# Swaps in a nanobody against a Verrucomicrobiaceae acyltransferase

Target, an acyltransferase from Verrucomicrobiaceae: MKQYLSRTSKWLFNRYCRFKKVSIAGKCNVSGRWPSIRNEGSFNMGSGVIFRSFRTKTAIAVLEDGRLEIGDNCFINDGVNICCSTEIKIGRDTKIADWVVLYDTDFHEIEPSREVHKERIVIGRNVWIGARAIILPGADIGDHSVIAAGAVVRGHIPPQSVAAGIPAKVIKSFTCDPDWVRK

Starting nanobody, numbered sequentially along its chain: QVQLVESGGGLVQAGGSLRLSCAASGLTLRGLPLGWFRQAPGKEREFVAAIFNDDSLLYADSVKGRFTISRDNSKNTQYLQMNSLKPEDTAVYYCAAVDEGRYPDYDDIDYWGQGTQVTVSS

The two are predicted to dock like this:
Amino acid sequence: MKQYLSRTSKWLFNRYCRFKKVSIAGKCNVSGRWPSIRNEGSFNMGSGVIFRSFRTKTAIAVLEDGRLEIGDNCFINDGVNICCSTEIKIGRDTKIADWVVLYDTDFHEIEPSREVHKERIVIGRNVWIGARAIILPGADIGDHSVIAAGAVVRGHIPPQSVAAGIPAKVIKSFTCDPDWVRK
Amino acid sequence: QVQLVESGGGLVQAGGSLRLSCAASGLTLRGLPLGWFRQAPGKEREFVAAIFNDDSLLYADSVKGRFTISRDNSKNTQYLQMNSLKPEDTAVYYCAAVDEGRYPDYDDIDYWGQGTQVTVSS
Repeated sequence: MKQYLSRTSKWLFNRYCRFKKVSIAGKCNVSGRWPSIRNEGSFNMGSGVIFRSFRTKTAIAVLEDGRLEIGDNCFINDGVNICCSTEIKIGRDTKIADWVVLYDTDFHEIEPSREVHKERIVIGRNVWIGARAIILPGADIGDHSVIAAGAVVRGHIPPQSVAAGIPAKVIKSFTCDPDWVRK
Repeated sequence: QVQLVESGGGLVQAGGSLRLSCAASGLTLRGLPLGWFRQAPGKEREFVAAIFNDDSLLYADSVKGRFTISRDNSKNTQYLQMNSLKPEDTAVYYCAAVDEGRYPDYDDIDYWGQGTQVTVSS
């Protein structure tokens, strides 16, 4: 039974992505529910990206002026919500846990006479974003860092750091080999 | 028990038409990725057409404009309308459905029909 699945599902999913005009540098994998993709802008995806959703579909919207890049070997879990209105860049080997939100726009103005805030999101390589974290316009997360579950990030998180809370603050730093990839 | 059963294959002259049907039992086709593939003698199975889970349609270049894939949810059946048939369309045609996994430890499952022969004579 498993033999029937993995091959055809993955093949059709890769065709679905290309039909949605996702530029893929190789092949991507899907397990469970397929992400819902709306791409009106530019969506580039590296090789070996994995989407895994058993309970809630991941939703990805790249708006007309948006540029979304997902690096090689990223893992994206259940119910992740990405809305890209200007730029979201996710480095290789990054793991995104359940129900994480990535929004590079506030959608609405906060104050009278101020424009809607939009600001690019940059996530480094080998980052681990914990469940239900919210990544907001201007977030800049350095390589190898960990964003704790439920954290809200709107600013800079240095590399090799663990950040937590609302708003997220560094609670721990560590060192690792520049080539280390989290298992 | 899930079954996909193809019908509508046969012998037809070049330029003719056939309509393939794929009826499902034990699996509801609404909202699932669906497709048709074909395999000619001595060749690998190749993609023909798909309906994705958002109802968008994709066709292989070799059949675009001649073949139409569709789904009738009330009959739990998918179809492949084949017009302007050519001898190179001769193959066994297989329907497929992907049942997306719903829970941890449950992988996507590909269901396949048994295949139906389409032969286009020149």

All structures and binding outcomes here were computed, not measured.

## 1. F52V and I109F

Versus the starting template, F52V with I109F was predicted to bind about equally well, and the template was kept. In it, CDR2's Phe52 lay against the target's Arg15, Tyr16, Phe19 and Trp34, while CDR3's Ile109 touched the target's Leu5. Valine offered less surface to that largely aromatic patch, but the variant had no reliable pose, so the tie went unexplained.

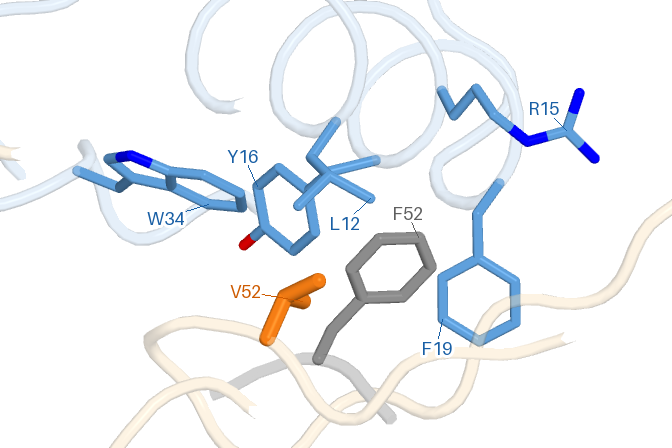
F52V by target Leu12, Arg15, Tyr16, Phe19 and Trp34, with the old side chain gray, the new one orange and target residues blue. Here and below, any dashes link polar atoms that lie close in one sampled model; the text follows the consensus of the predictions, so the two can differ.

## 2. D54N and I109G

The D54N, I109G variant was a worse predicted binder than the template and was dropped. Asp54 in CDR2 had formed a salt bridge with the target's Lys20 and rested on its Tyr16. Asparagine removed the charge, and glycine removed the side chain that met target Leu5. Either could have mattered, but the variant could not be placed with confidence.

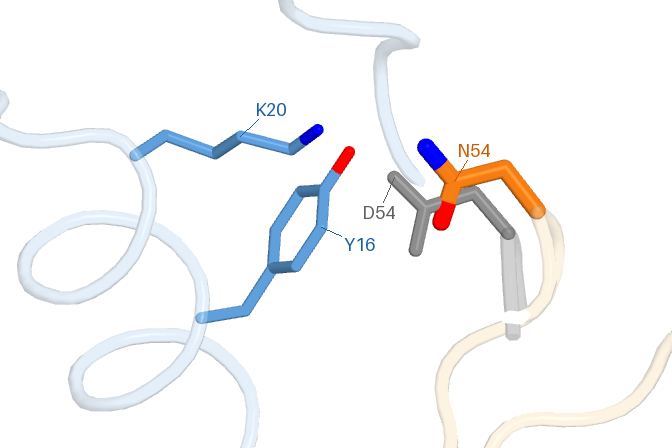
D54N beside target Tyr16 and Lys20.

## 3. L58D, E100Q and D108P

Together, L58D, E100Q and D108P greatly improved predicted binding, and the variant became the template. In CDR2, Leu58 had only leaned on the target's Arg15; Asp58 formed a salt bridge with it and touched Phe19. The backbone of the binder's Tyr59 also hydrogen-bonded to that arginine.

In CDR3, Gln100 met the target's Gly32, where glutamate had met Arg33 and Trp34. Pro108 stayed against target Ser9 but gave up aspartate's hydrogen bonds to Ser9 and Gly32. The binder's Tyr106 reached target Phe54, and its Arg102 no longer sat near the like-charged target Arg33. Better charge pairing and a stiffer loop were plausible causes, though no swap was isolated.

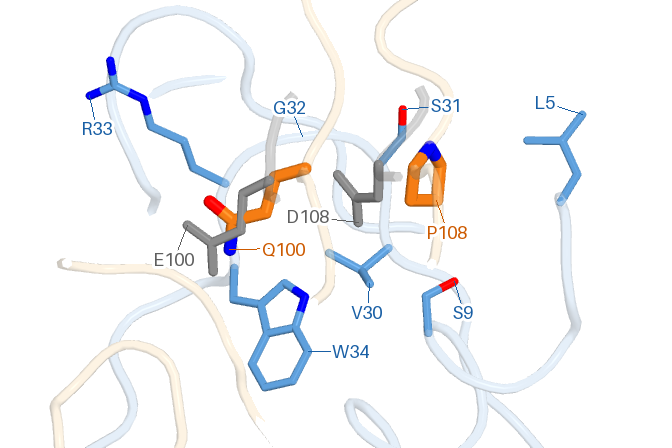
D108P and E100Q near target Ser9, Gly32, Arg33 and Trp34.

## 4. D54F, D58E and Q100S

The D54F, D58E, Q100S variant engaged the target far less strongly than the template in the prediction, and was discarded. No dependable pose emerged. Phenylalanine could not reproduce Asp54's salt bridge to target Lys20 or its hydrogen bond to Tyr16. Glutamate kept the charge for target Arg15 on a longer arm, and serine shortened the side chain facing Gly32.

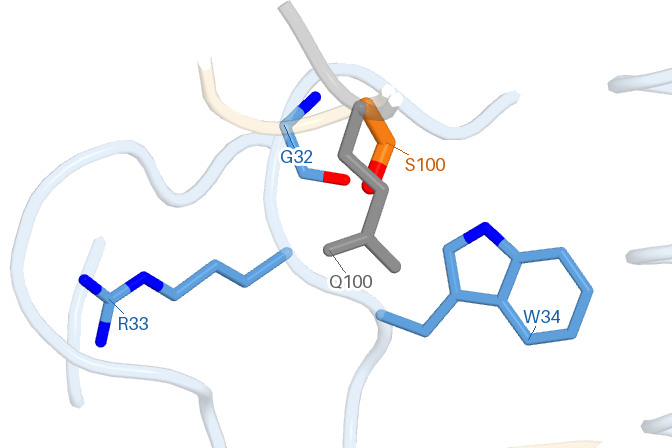
Q100S near target Gly32, Arg33 and Trp34, with the variant laid onto the template's pose.

## 5. Q100M and D107L

The Q100M, D107L variant was expected to bind about as well as the template, which stayed. Met100 kept the contact with the target's Gly32, added a backbone-to-backbone hydrogen bond there and reached Arg33. Asp107 had only grazed target Ser31, and leucine found no lasting partner. Neither polar side chain appeared essential.

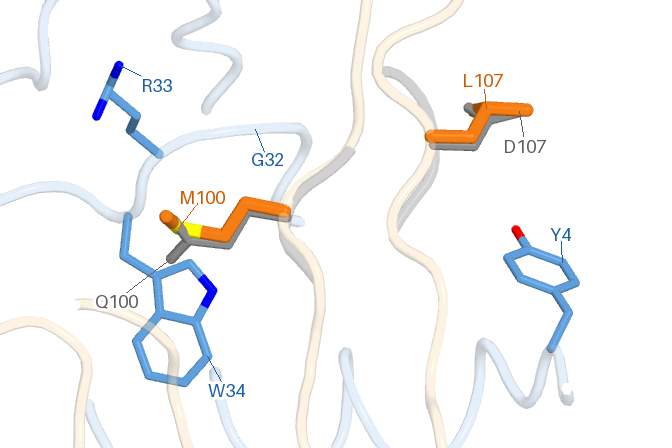
Q100M and D107L near target Tyr4, Gly32, Arg33 and Trp34.

## 6. F52I and Y106I

Within the binder, F52I and Y106I sharply decreased predicted affinity, and neither was kept. Two rings gave way to branched side chains: Phe52 had covered the patch around the target's Tyr16 and Trp34, while Tyr106 had lain on target Phe54, its backbone bonded to Ser31. Lost aromatic packing was a possible cause, but the pose was uncertain, and valine at 52 had been part of a tie on the starting template.

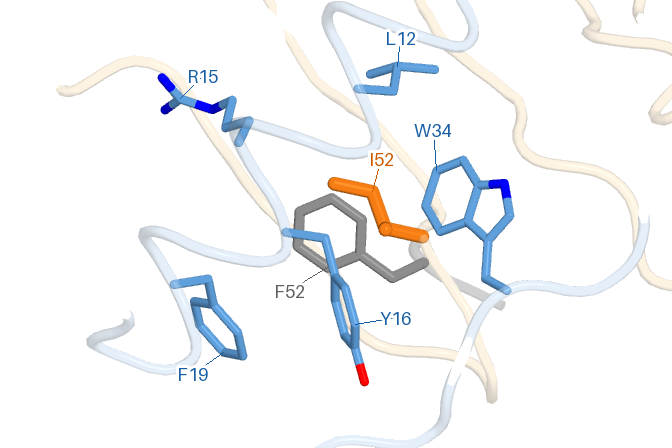
F52I among target Leu12, Arg15, Tyr16, Phe19 and Trp34.

## 7. D54N and Y106H

Versus the template, D54N with Y106H was predicted to bind far worse and was set aside. Asparagine again removed the charge facing target Lys20, and histidine offered target Phe54 a smaller, more polar ring. Without a trustworthy pose, the two effects could not be separated.

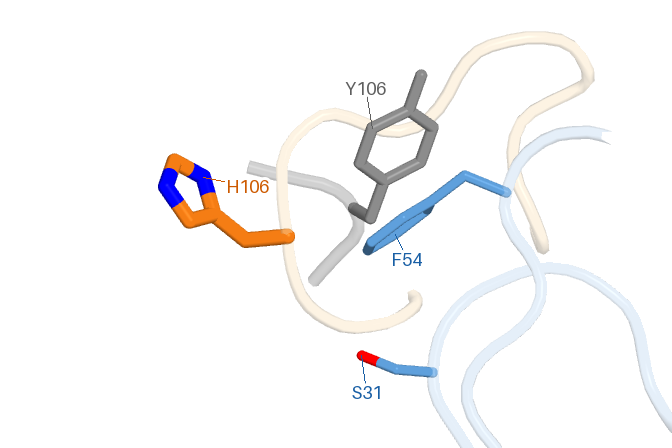
Y106H beside target Ser31 and Phe54.

## 8. D54L and Q100Y

The D54L, Q100Y variant was a worse modelled binder, so the template stood. Leu54 lost the links to the target's Tyr16 and Lys20 and only brushed Ser36 and Lys57. Tyr100 stayed on target Gly32 and added packing and a hydrogen bond with Arg33. Those additions apparently did not make up for losing Asp54.

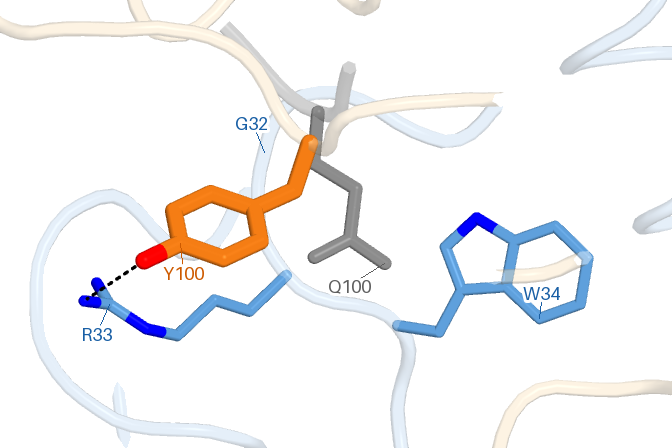
Q100Y beside target Gly32, Arg33 and Trp34.

## 9. D54N, P108G and D110G

The combination of D54N, P108G and D110G greatly worsened predicted binding and was dropped. Asn54 scarcely reached target Lys20, and Gly108 only skimmed Ser9 and Gly32. Asp110 had hydrogen-bonded to the target's Tyr4, Ser6 and the backbone of Thr8 and Ser9, at the start of a helix, where exposed amides suit a carboxylate. Gly110 made just a backbone bond to Leu5.

Binder contacts from Asn53 to Trp34 and Tyr106 to Phe54 also vanished, and Gln100 moved from Gly32 to Trp34. The two glycines may have loosened CDR3.

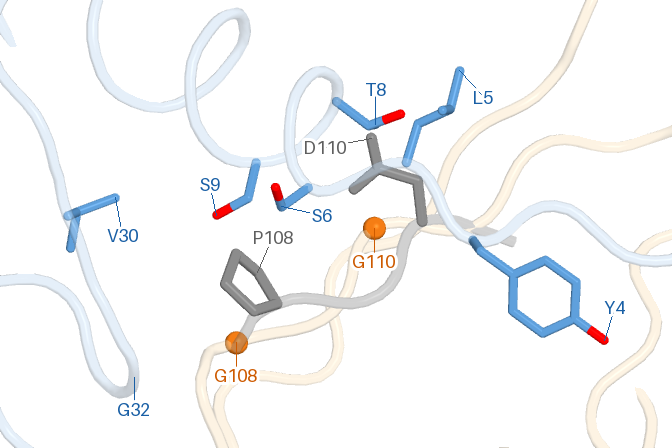
D110G and P108G near target Tyr4, Leu5, Ser6, Thr8, Ser9 and Gly32.

## 10. P33F and P108I

The P33F, P108I variant was modelled as engaging the target far less strongly than the template, and was not kept. Pro33 in CDR1 had rested on the target's Trp34, and Pro108 on its Ser9. Both replacements were bulkier and freed the backbone, so crowding or altered loop shape may have hurt, though no credible pose was available to show it.

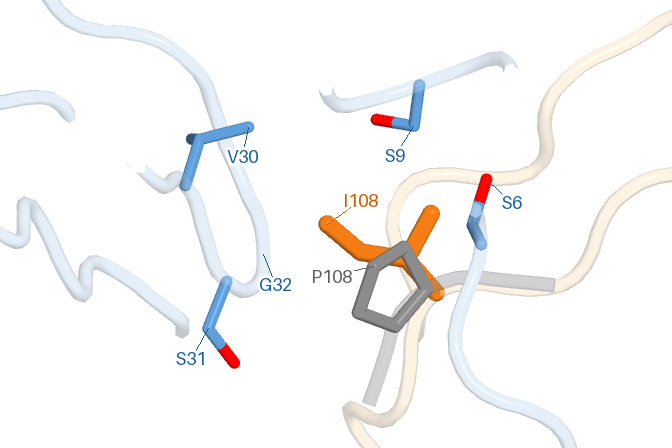
P108I near target Ser6, Ser9, Val30, Ser31 and Gly32.

## 11. D54W, S56L and D110E

The D54W, S56L, D110E variant was expected to bind less avidly than the template and was discarded. Neither Trp54 nor Leu56 held a steady contact, giving up the target's Tyr16, Lys20 and Phe19. The pose shifted, and Glu110 bonded to the backbone of target Trp11 and Leu12 instead of Thr8 and Ser9. The binder's framework Phe47 came off Trp11. New CDR3 contacts with target Leu12, Gly32 and Arg33 apparently did not compensate.

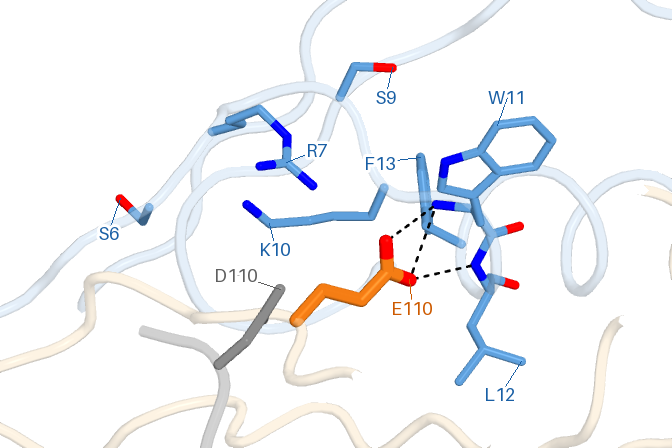
D110E near target Ser9, Trp11 and Leu12.

## 12. F52Y, L57I and D58I

Within CDR2, F52Y, L57I and D58I sharply decreased predicted affinity, leaving the template in place. Tyrosine added a hydroxyl to the ring at 52, and Leu57 had hardly touched target Phe19. Isoleucine at 58 could not form the salt bridge with target Arg15, the clearest chemical loss, although the pose was too uncertain to confirm a cause.

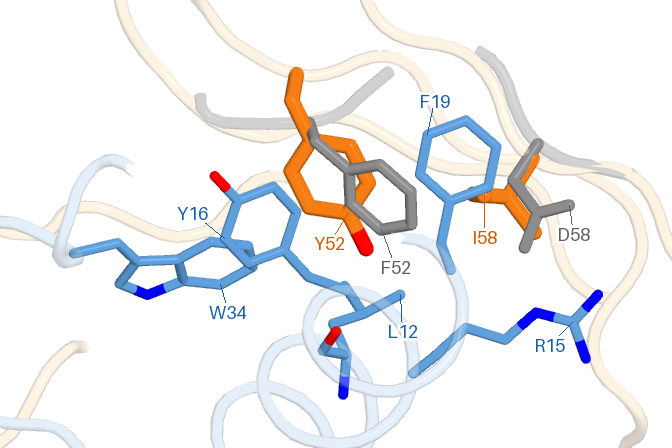
F52Y and D58I near target Arg15, Tyr16, Phe19 and Trp34, with the variant laid onto the template's pose.

## 13. F52Y and P104E

Versus the template, F52Y with P104E was predicted to bind better, and both swaps were carried forward. Tyr52 kept the target's Tyr16, Phe19 and Trp34 and traded Arg15 for Leu12. Glu104 just grazed target Phe54, where proline had made no steady contact. Binder residues Asp54, Val98 and Asp110 each lost an interaction, so the contacts did not readily explain the gain. The result did suggest that the swaps at 57 or 58, rather than Tyr52, had driven the loss in step 12.

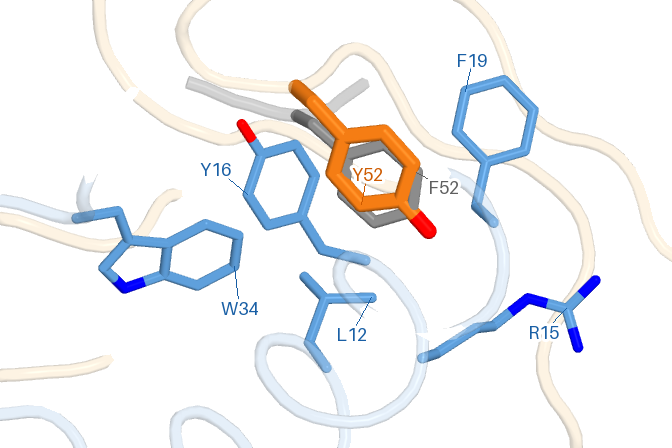
F52Y among target Leu12, Arg15, Tyr16, Phe19 and Trp34.

## 14. D58L, Y103D and E104P

The D58L, Y103D, E104P variant was a far worse predicted binder than the template and was dropped. It could not be positioned reliably. Tyr103 and Glu104 had made only glancing contact with target Phe54, whereas restoring Leu58 removed the salt bridge to target Arg15. That was the likeliest cause, though CDR3 might also have changed shape.

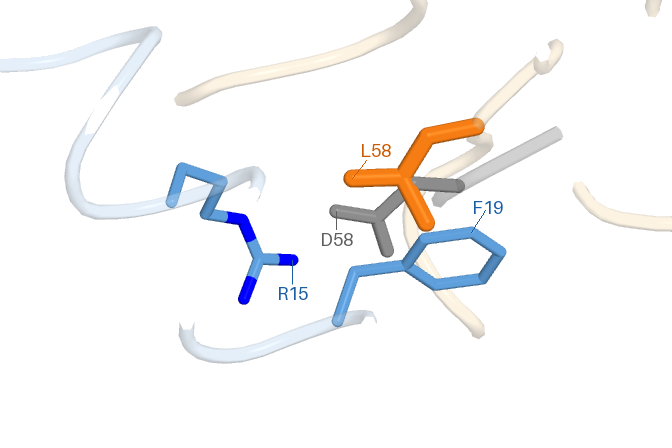
D58L beside target Arg15 and Phe19.

## 15. N53P and D105E

Together, N53P and D105E improved predicted binding, giving a new template. Pro53 stayed on the target's Trp34 but lost asparagine's hydrogen bond to its backbone. Glu105 gave up aspartate's salt bridge to target Arg52 and only brushed Phe54. The gains appeared elsewhere: the binder's Val98 returned to Ser9, Gln100 formed a backbone bond with Gly32, and Asp110 regained its bond to the Thr8 backbone. The swaps may have helped indirectly, through how the loops sat.

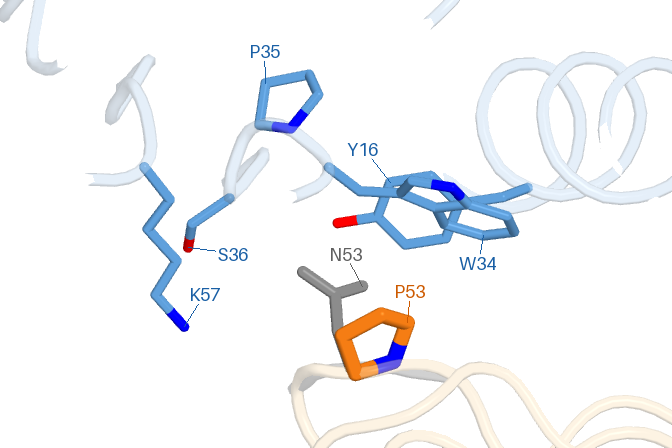
N53P near target Tyr16, Trp34, Pro35, Ser36 and Lys57.

## 16. V98N and D110T

The V98N, D110T variant engaged the target about as strongly as the template in the prediction, and was not adopted. Asn98 hydrogen-bonded to target Ser9, which valine had simply touched. Thr110 lost aspartate's bonds to the Thr8 and Ser9 backbone, while the binder's Ile109 gained contact with target Leu5. These changes may have balanced, and Asp110 appeared replaceable in this setting.

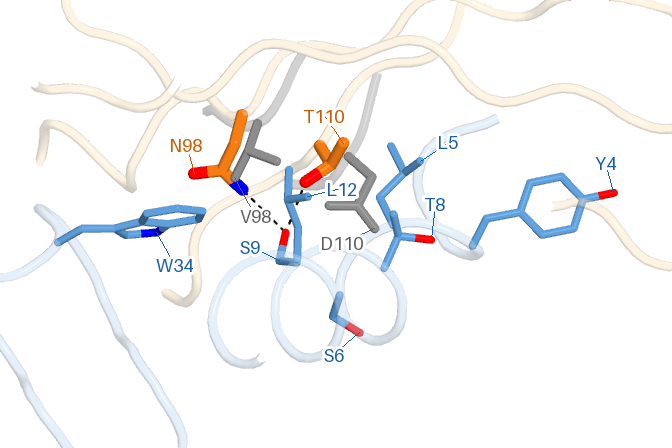
D110T and V98N near target Leu5, Ser6, Thr8 and Ser9.

## 17. D58Q and E105D

The D58Q, E105D variant was expected to bind less avidly than the template, which was retained. Gln58 still touched target Phe19 but offered Arg15 a neutral hydrogen bond in place of a salt bridge. The binder's Tyr59 lost its bond to Arg15, and Asp110 its bond to the Ser9 backbone. Residue 105 only skimmed target Phe54 either way. The missing charge at 58 was a likely cause, though E105D also undid part of step 15.

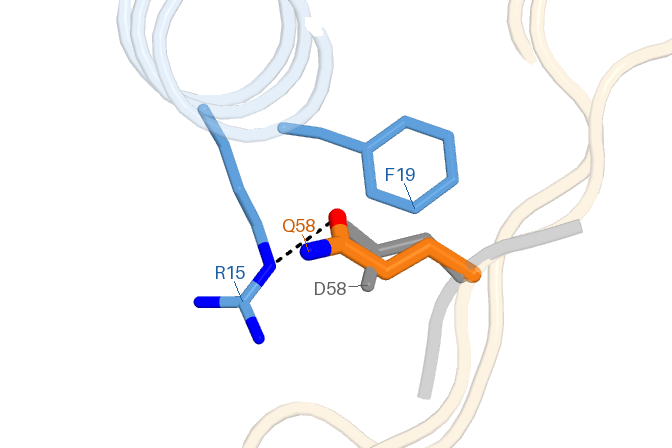
D58Q beside target Arg15 and Phe19.

## 18. P53W, D54W and Q100W

Within the binder, P53W, D54W and Q100W greatly decreased predicted affinity, and none was kept. Trp53 reached the target's Tyr16 and Lys57 as well as Trp34, but Trp54 lost the Lys20 salt bridge and Trp100 the backbone bond to Gly32. Binder residues Phe37, Ser56 and Pro108 also came off target Thr8, Phe19 and Ser9, suggesting that the bulky rings disturbed the wider fit.

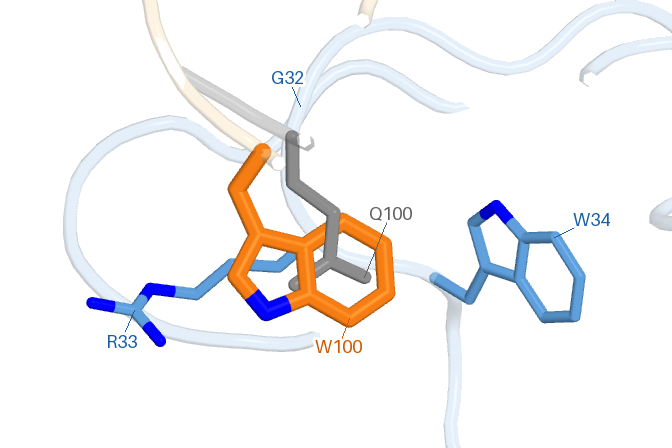
Q100W beside target Gly32, Arg33 and Trp34.

## The final design and what the predictions favor

The best design came from step 15 and carried F52Y, N53P, L58D, E100Q, P104E, D105E and D108P. It was predicted to bind far better than the start, with a confidently modelled interface.

Final sequence: QVQLVESGGGLVQAGGSLRLSCAASGLTLRGLPLGWFRQAPGKEREFVAAIYPDDSLDYADSVKGRFTISRDNSKNTQYLQMNSLKPEDTAVYYCAAVDQGRYEEYDPIDYWGQGTQVTVSS

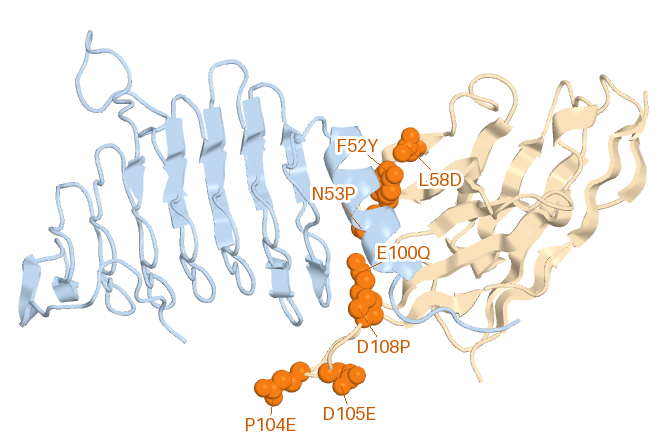
The final complex, with the target pale blue, the binder pale orange and side chains that differ from the start as orange spheres.

The predictions favored two aspartates in CDR2, Asp54 for the target's Lys20 and Asp58 for its Arg15. Every variant that replaced either fared worse, although each also carried other swaps. Beside them, an aromatic ring at 52, tyrosine in the best design, covered target Tyr16, Phe19 and Trp34, with the compact Pro33 and Pro53 also against Trp34.

Nonpolar framework residues covered the target's N-terminal stretch and helix: Phe37 and Phe47 around Trp11 and Leu12, and Trp112 on Met1, Tyr4 and Thr8. None was varied, so their value was inferred from contacts alone.

In CDR3, the predictions favored Pro108 against target Ser9, Tyr106 left in place, and a medium-sized, uncharged residue at 100, glutamine or methionine, beside target Gly32. Asp110 suited the backbone of target Thr8 and Ser9, though threonine was tolerated alongside Asn98. The changes to avoid were neutralizing either CDR2 aspartate, putting glycines at 108 and 110, and adding bulk for extra contacts at the cost of the salt bridges.